The target was shikimate kinase from Lactobacillaceae.

Target sequence: MKTILVGFMGTGKTTIGELLAQNLQVPHFDLDQVIVEQTGWTINQLFERFGEKFFRNLEHQLLLDHLNKDGVLSTGGGTPVMNDNLTSLKQSQVPVVLLEASIETIFKRVSNNQTRPLVNQLNFQQLAKLKQQRSSRYYACADLVIATDDLSPTQISAKINRFLKQIKN

Starting minibinder sequence: SLTPAEREAALRRVATQQVLRLLRRKRAADEKGERLSPEDLALLAAFSNLETARAMGEIQVREMEAEGDPEEEIEAVRRAVQ

Folding the sequences together gives this model.
Amino acid sequence: MKTILVGFMGTGKTTIGELLAQNLQVPHFDLDQVIVEQTGWTINQLFERFGEKFFRNLEHQLLLDHLNKDGVLSTGGGTPVMNDNLTSLKQSQVPVVLLEASIETIFKRVSNNQTRPLVNQLNFQQLAKLKQQRSSRYYACADLVIATDDLSPTQISAKINRFLKQIKN
Amino acid sequence: SLTPAEREAALRRVATQQVLRLLRRKRAADEKGERLSPEDLALLAAFSNLETARAMGEIQVREMEAEGDPEEEIEAVRRAVQ
């Protein structure tokens, strides 16, 4: 991989990954999509039919398989939470970029699947708690952190590309 | 000879490829209203970590020996979980 994108839901990992892969003239891989394509099952079906432990083991093996490929890899929001995945990301020589956003920005981006006002207040607090619980793991594997709140996808991709050029030197 | 780490990695790759094949077979079978063999379902259900795969493999070998299955098929299972 040229680089790996990590981050919470709503930070634009897939959109930025696609744009960056286009700019670098390499394939884009989305780890969740790879799992769906290689298994023929949706992520929800894998959890419901086979359980989280099964899913995380499968995710880990497909992560390892993709670390050695040429491309840009976007991970799922839960990928760095699993210990073996975090260890592999930290030990890899592939640059890891954290796409970060404020909880307010994430909530706005995610709430396009609208909920009732009372549920929205509860969903905001639950989302914030989940982001807080995962945050240390994102930062533990990241080589670059980009706050995305006020940047366009083009600006974010350009920042990542400059970073990748700098570490080659 | 392989180091312990190299053997573990090889075992994971074999187990992962078997699981991917079995998952695709399970989907195709569901579409046709067919079932996977109990053996295939047991292997699929056991895939959660290397330790679980080894335990299921050992149980499977004992059952194959008790049923008089061909020795080369038994040995293939042994290699897959070693």
């Amino acid at each position: 991989m040229k680089t790996i994108l990590v981050g919470f839901m709503g930070t634009g990992k897939t959109t930025i990954g696609e744009l960056l892969a286009q700019n670098l003239q390499v394939p884009h891989f989305d780890l969740d999509q790879v799992i769906v394509e290689q298994t023929g099952w949706t992520i929800n079906q894998l959890f419901e039919r086979f359980g989280e432990k099964f899913f995380r083991n499968l995710e880990h093996q497909l992560l390892l398989d993709h670390l050695n490929k040429d491309g840009v890899l976007s991970t799922g929001g839960g990928t760095p939470v699993m210990n073996d995945n975090l260890t592999s990301l930290k030990q890899s020589q592939v640059p890891v970029v954290l796409l970060e956003a404020s909880i307010e920005t994430i909530f706005k981006r995610v709430s396009n699947n609208q909920t009732r006002p009372l549920v929205n207040q509860l969903n905001f607090q639950q989302l914030a708690k989940l982001k807080q619980q995962r945050s240390s793991r994102y930062y533990a594997c990241a080589d670059l952190v980009i706050a995305t709140d006020d940047l366009s996808p083009t600006q974010i991709s350009a920042k990542i590309n400059r970073f990748l050029k700098q570490i080659k030197n | 000879s392989l180091t312990p780490a190299e053997r573990e990695a090889a075992l994971r790759r074999v187990a992962t490829q078997q699981v991917l094949r079995l998952l695709r077979r399970k989907r195709a079978a569901d579409e046709k209203g067919e079932r996977l063999s109990p053996e295939d379902l047991a292997l699929l259900a056991a895939f959660s970590n290397l330790e679980t795969a080894r335990a299921m493999g050992e149980i499977q070998v004992r059952e194959m020996e008790a049923e008089g299955d061909p020795e080369e098929e038994i040995e293939a299972v042994r290699r897959a979980v070693q």

All structures, and every verdict on how a change affected binding, came from computation rather than measurement.

## Trial 1: p.Phe47Tyr

The change p.Phe47Tyr was predicted to stabilize the complex, and the variant became the working design. In a binder loop, Phe47 had packed against target Phe54, Asn57 and Leu58. Tyrosine kept these contacts and added a backbone hydrogen bond to Asn57, while binder Leu20 gained contact with target Thr39 and Leu58. The benefit may have come from closer seating of the binder around a preserved aromatic ring.

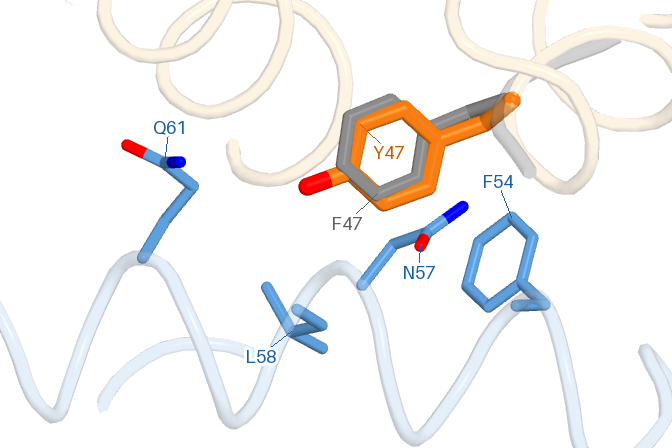
Binder change p.Phe47Tyr, with the old side chain in gray, the new one in orange, and target Phe54, Asn57, Leu58 and Gln61 in blue. Dashes in these pictures mark polar contacts in a single prediction; some don't hold up in repeat predictions, and the text doesn't count them.

## Trial 2: p.Leu23Asp

Predicted affinity was far lower with p.Leu23Asp than for the working design. From the binder's first helix, Leu23 had nestled among target Thr39, Trp41, Leu46, Phe50 and Phe54, with a backbone hydrogen bond to Trp41. The variant could not be placed reliably on the target. This largely hydrophobic pocket probably suited leucine far better than a short carboxylate, which is costly to remove from water.

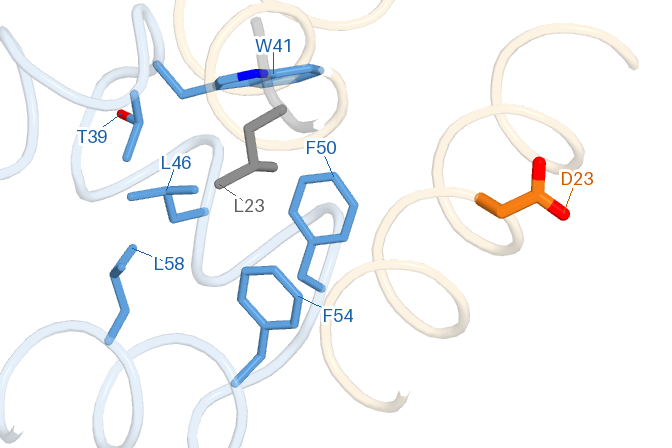
The p.Leu23Asp variant laid onto the earlier design's pose, with target Thr39, Trp41, Leu46, Phe50 and Phe54.

## Trial 3: p.Arg27Val

The calculation strongly disfavored p.Arg27Val. One helical turn beyond Leu23, binder Arg27 had lain against target Gly40 and Trp41 and formed hydrogen bonds to Gln45 and the Gly40 backbone. No dependable binding geometry emerged with valine, whose short, nonpolar side chain presumably could replace neither the reach nor the hydrogen bonding of arginine.

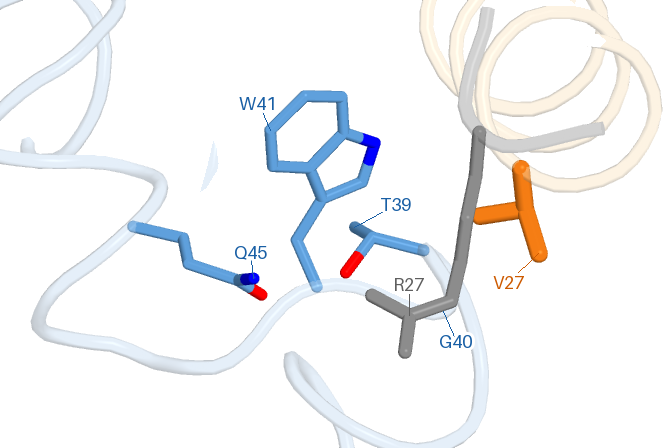
Binder change p.Arg27Val beside target Thr39, Gly40, Trp41 and Gln45.

## Trial 4: p.Arg27Tyr

At the same position, p.Arg27Tyr was predicted to destabilize the complex greatly, and the binder's placement became uncertain. Tyrosine offered bulk and a hydroxyl, but its rigid, neutral ring apparently could not reproduce the fit of the flexible, charged arginine against target Gly40, Trp41 and Gln45.

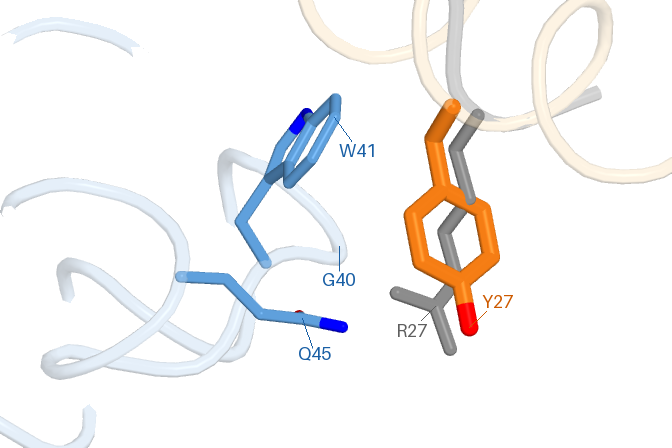
Target Gly40, Trp41 and Gln45 around binder change p.Arg27Tyr.

## Trial 5: p.Leu23Tyr

Introducing p.Leu23Tyr lowered predicted affinity sharply. Whereas leucine had fitted among target Trp41, Phe50, Phe54 and their neighbors, the variant gave no trustworthy model of the complex. An aromatic lining did not ensure that the pocket would accept another ring, and tyrosine was probably too large or too polar at its tip.

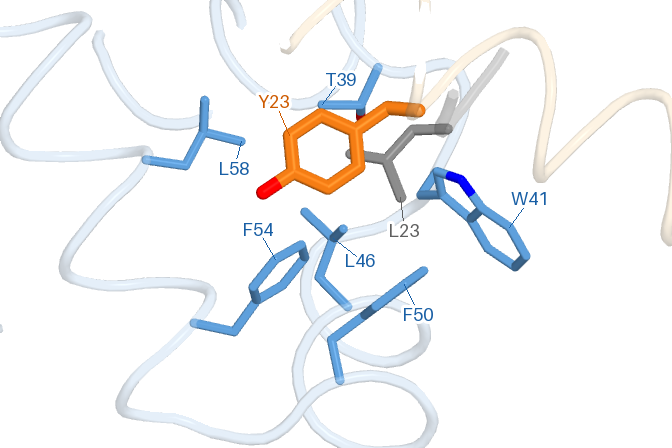
Binder change p.Leu23Tyr among target Thr39, Trp41, Leu46, Phe50 and Phe54.

## Trial 6: p.Arg27Asn

The change p.Arg27Asn was heavily disfavored by the calculation, which left the binding mode unresolved. Asparagine can donate hydrogen bonds, but it is uncharged and was probably too short to span target Gly40, Trp41 and Gln45. Together with valine and tyrosine, it suggested that this position depended on arginine's combination of length, charge and donor groups.

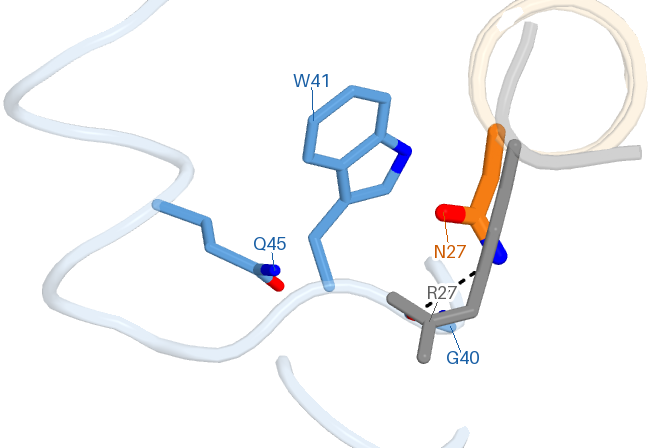
Binder change p.Arg27Asn with target Gly40, Trp41 and Gln45.

## Trial 7: p.Arg24Ser

A large drop in predicted affinity followed p.Arg24Ser. Binder Arg24, in the first helix, had made a hydrogen bond to the backbone of target Gln38. The serine variant could not be positioned with confidence, so its contacts were unknown, but the loss of a long, positively charged side chain was a plausible cause.

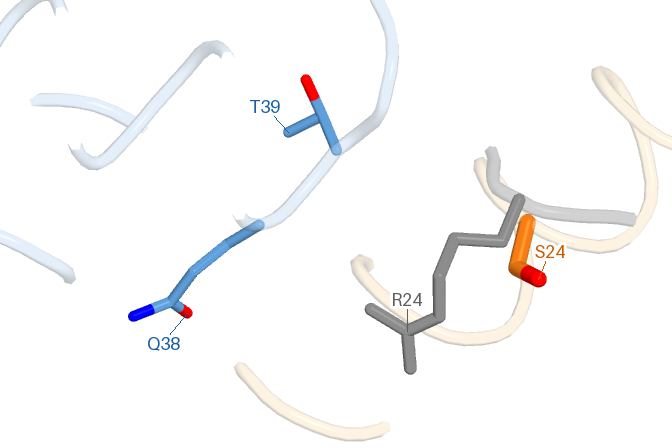
Binder change p.Arg24Ser near target Gln38 and Thr39.

## Trial 8: p.Lys26Ala

Predicted affinity was essentially unchanged by p.Lys26Ala, and the working design kept its lysine. This first-helix residue had rested on target Trp41 and Phe50, but close to the like charge of target Arg49. Alanine only grazed Trp41. Elsewhere, binder Arg24 replaced Leu20 against target Thr39, binder Asp30 met target Trp41, and binder Ser48 hydrogen-bonded to target Asn57. These contacts and the relief of repulsion may have offset the lost packing.

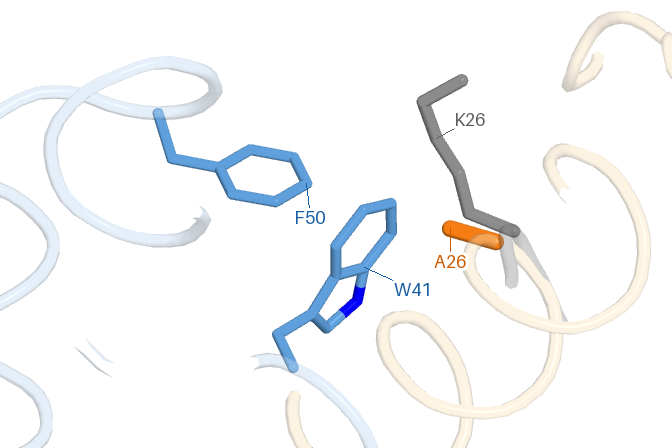
Binder change p.Lys26Ala beside target Trp41 and Phe50.

## Trial 9: p.Leu20Ile

The calculation favored p.Leu20Ile, which joined Tyr47 in the working design. From the first helix, leucine had contacted target Gln38, Thr39 and Leu58, and isoleucine retained only Gln38 and Leu58. The contacts alone did not explain the gain, although a hydrophobic side chain branching nearer the backbone may have matched this surface better.

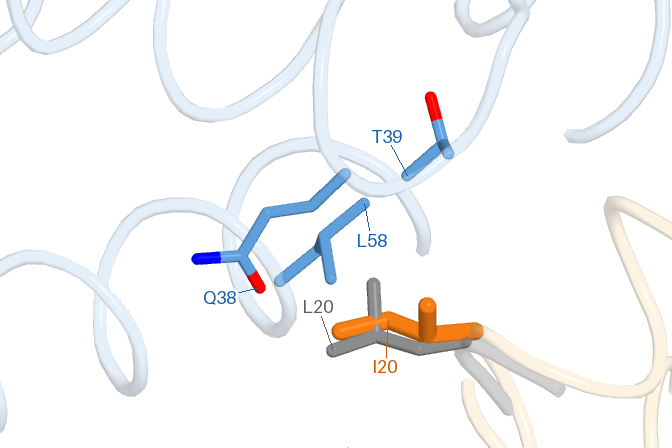
Target Gln38, Thr39 and Leu58 around binder change p.Leu20Ile.

## Trial 10: p.Leu50Tyr

The change p.Leu50Tyr was neutral in the calculation and was not carried forward. At this position in the binder's third helix, leucine and tyrosine both leaned on target Asn57. The larger ring found no new partner, which suggested some tolerance but little to gain.

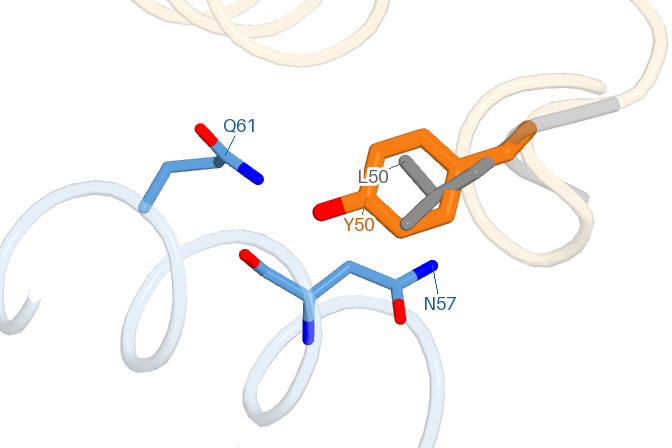
Binder change p.Leu50Tyr with target Asn57 and Gln61.

## Trial 11: p.Arg13Asn

With p.Arg13Asn, the complex was predicted to be much less stable. Arg13, in the binder's first helix, had formed a salt bridge with target Asp65, which the shorter, neutral asparagine scarcely reached. Binder Ile20 also lost target Leu58, and binder Tyr47 lost both its packing on target Phe54 and its backbone hydrogen bond to Asn57. The charge pair may therefore have helped to seat the wider interface.

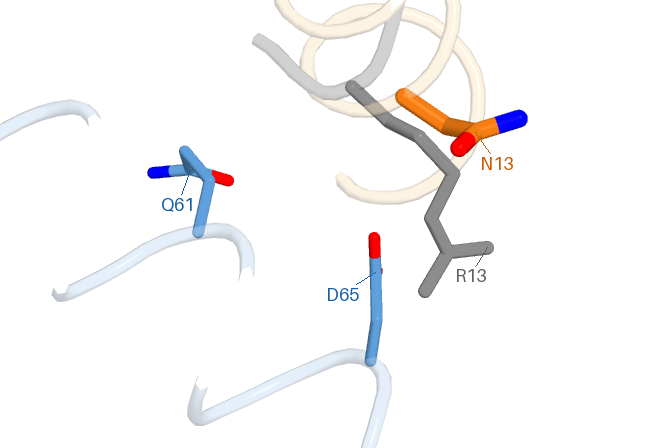
Binder change p.Arg13Asn near target Gln61 and Asp65.

## Trial 12: p.Arg24Asn

Predicted affinity fell steeply with p.Arg24Asn. Yet asparagine preserved the hydrogen bond to the backbone of target Gln38 and added contact with target Thr39, so the contacts did not account for the result. Taken with the serine variant, it implied that arginine's length or charge mattered beyond that hydrogen bond.

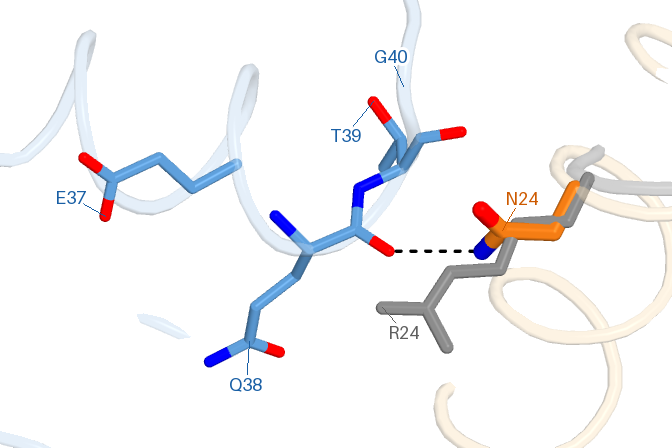
Binder change p.Arg24Asn alongside target Glu37, Gln38, Thr39 and Gly40.

## Trial 13: p.Ser48Ala

The loop change p.Ser48Ala was strongly disfavored by the calculation. Binder Ser48 had touched target Lys53 and made a backbone hydrogen bond to Asn57, whereas alanine lay against target Phe54. Binder Met56 gained contact with target Phe50, but binder Ile20 and Arg27 lost their packing on target Leu58 and Gly40, respectively, and binder Tyr47 lost its hydrogen bond to Asn57. The nonpolar methyl group may have drawn the loop into a less suitable position.

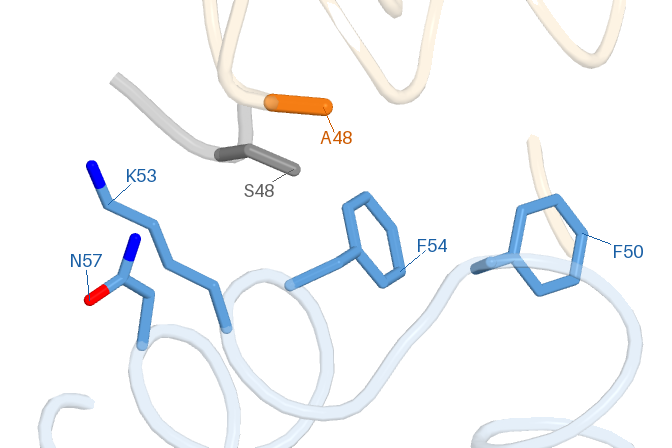
Binder change p.Ser48Ala with target Phe50, Lys53, Phe54 and Asn57.

## Trial 14: p.Leu23Pro

Severe destabilization was predicted for p.Leu23Pro, and no credible bound arrangement was obtained. Proline lacks a backbone amide hydrogen and tends to kink helices. It probably distorted the binder's first helix while underfilling the pocket that leucine had occupied between target Trp41, Leu46, Phe50 and Phe54.

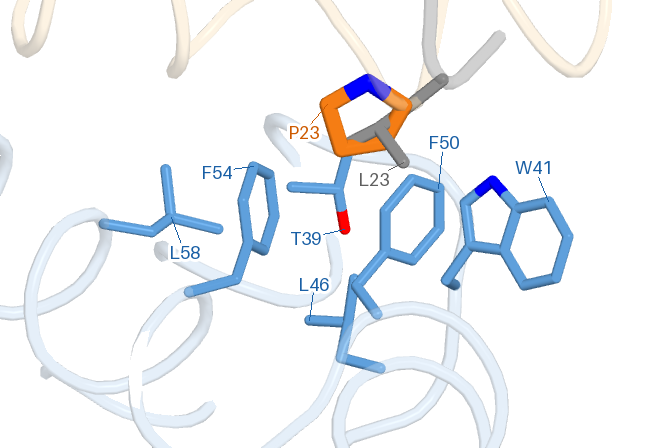
Target Thr39, Trp41, Leu46, Phe50 and Phe54 around binder change p.Leu23Pro.

## Trial 15: p.Arg13Ser

Predicted affinity was lower with p.Arg13Ser, although the penalty was smaller than with asparagine. The salt bridge to target Asp65 gave way to a marginal contact. Binder Arg24 gained a hydrogen bond to the backbone of target Glu37, but binder Ile20 again lost target Leu58, and binder Tyr47 lost its hydrogen bond to target Asn57. Both short, neutral replacements thus pointed to a preference for a long, positive side chain.

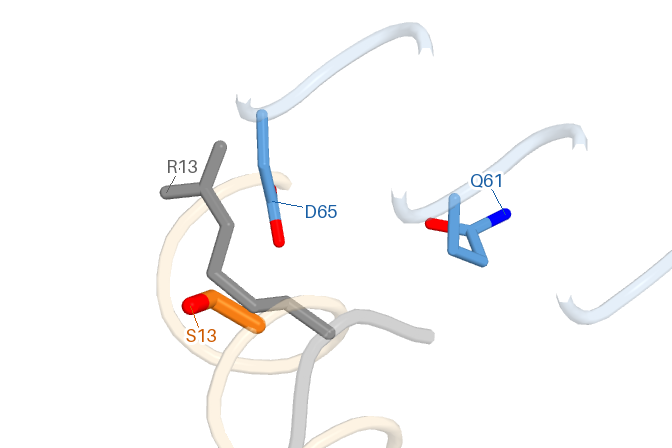
Binder change p.Arg13Ser beside target Gln61 and Asp65.

## Trial 16: p.Ser48Gly

The change p.Ser48Gly was predicted to stabilize the complex and entered the working design. Glycine gave up serine's contact with target Lys53 and its backbone hydrogen bond to Asn57, which it merely brushed. Binder Arg27 no longer packed against target Gly40, and binder Tyr47 lost its hydrogen bond to Asn57, so the contacts offered no reason for the gain. Glycine may have permitted a loop conformation that was strained with serine or alanine.

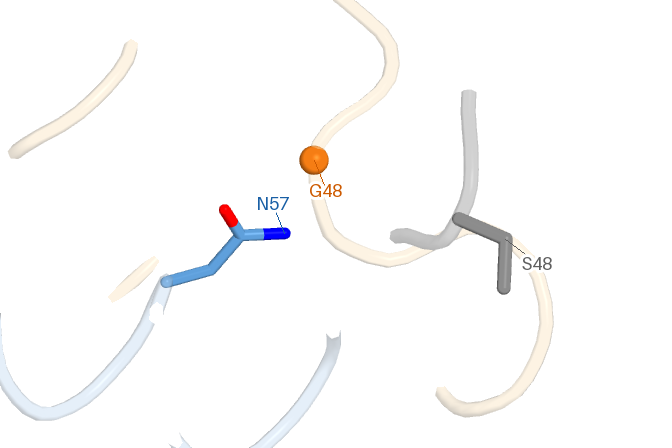
Binder change p.Ser48Gly near target Asn57, with the old binder laid onto the new pose.

## Trial 17: p.Ile59Arg

The calculation neither favored nor disfavored p.Ile59Arg, and isoleucine was retained. Neither residue made persistent contact with the target from this site in the binder's third helix, which probably explained why exchanging a hydrophobic side chain for a charged one mattered so little.

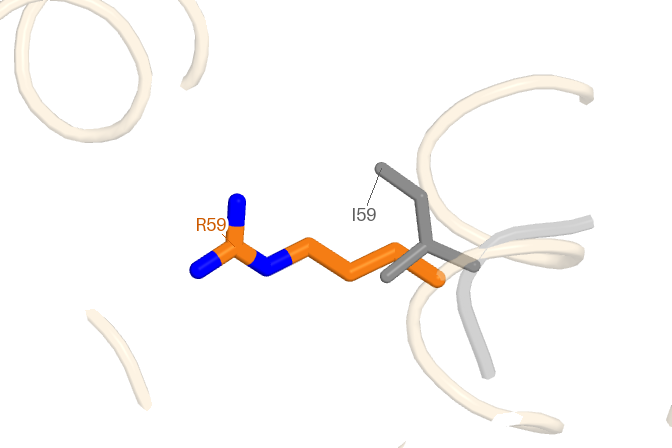
Binder change p.Ile59Arg, with no target residue close enough to be drawn.

## Trial 18: p.Ala46Gly

Predicted affinity was higher with p.Ala46Gly, and the change was kept. Neither alanine nor glycine engaged the target consistently from this position in the binder's second helix, although binder Arg27 regained its packing against target Gly40. The effect was presumably indirect, perhaps arising from extra backbone freedom just before the loop bearing Tyr47.

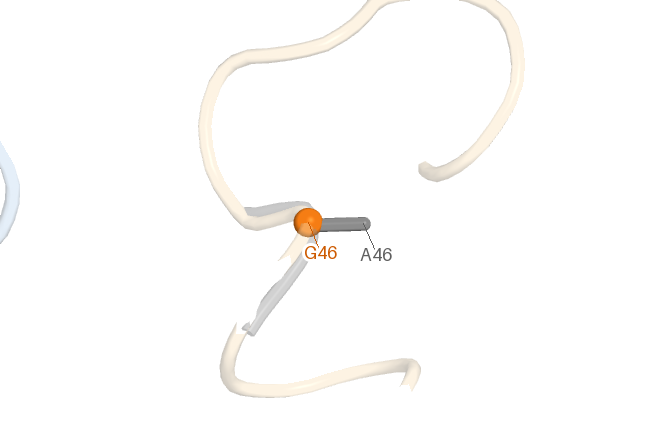
Binder change p.Ala46Gly, with no target residue near enough to appear.

## The resulting design

The best design overall combined p.Leu20Ile, p.Ala46Gly, p.Phe47Tyr and p.Ser48Gly. Its predicted affinity was far higher than that of the starting design, and its interface was modelled with confidence.

Final sequence: SLTPAEREAALRRVATQQVIRLLRRKRAADEKGERLSPEDLALLAGYGNLETARAMGEIQVREMEAEGDPEEEIEAVRRAVQ

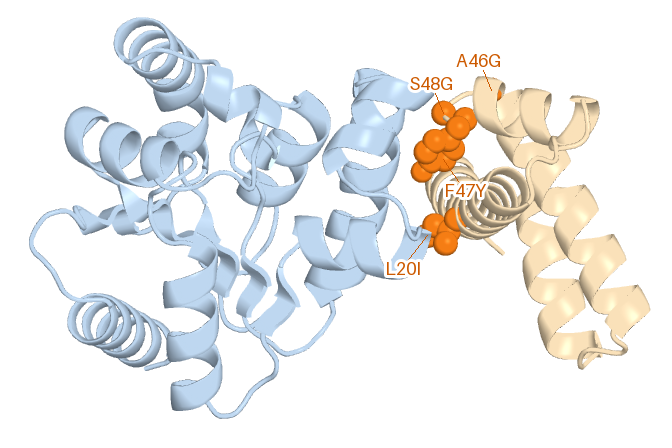
The whole final complex, with the target in pale blue, the binder in pale orange and the side chains that differ from the start as orange spheres.

## What the predictions favored

The predictions favored a binder that covered the target's hydrophobic patch at Trp41, Leu46, Phe50, Phe54 and Leu58. Binder Leu23 occupied its pocket, isoleucine was preferred to leucine at position 20, and tyrosine to phenylalanine at position 47. Binder Val19 and Leu44 on target Phe54, and binder Thr16 on target Gln61, extended the packing but were not varied.

Around this core, arginine was favored at binder positions 24 and 27, which in the final model hydrogen-bonded to the target backbone at Glu37, Gln38 and Gly40. It was also preferred at position 13, although its salt bridge to target Asp65 was not among the final contacts. Binder Asp30 paired with target Arg49, an interaction that was not tested. Glycine was favored at binder positions 46 and 48, possibly for its flexibility, while the changes tried at 26, 50 and 59 made little difference.

The calculations argued against aspartate, tyrosine or proline at binder position 23, alanine at 48, and neutral replacements for the arginines at 13, 24 and 27.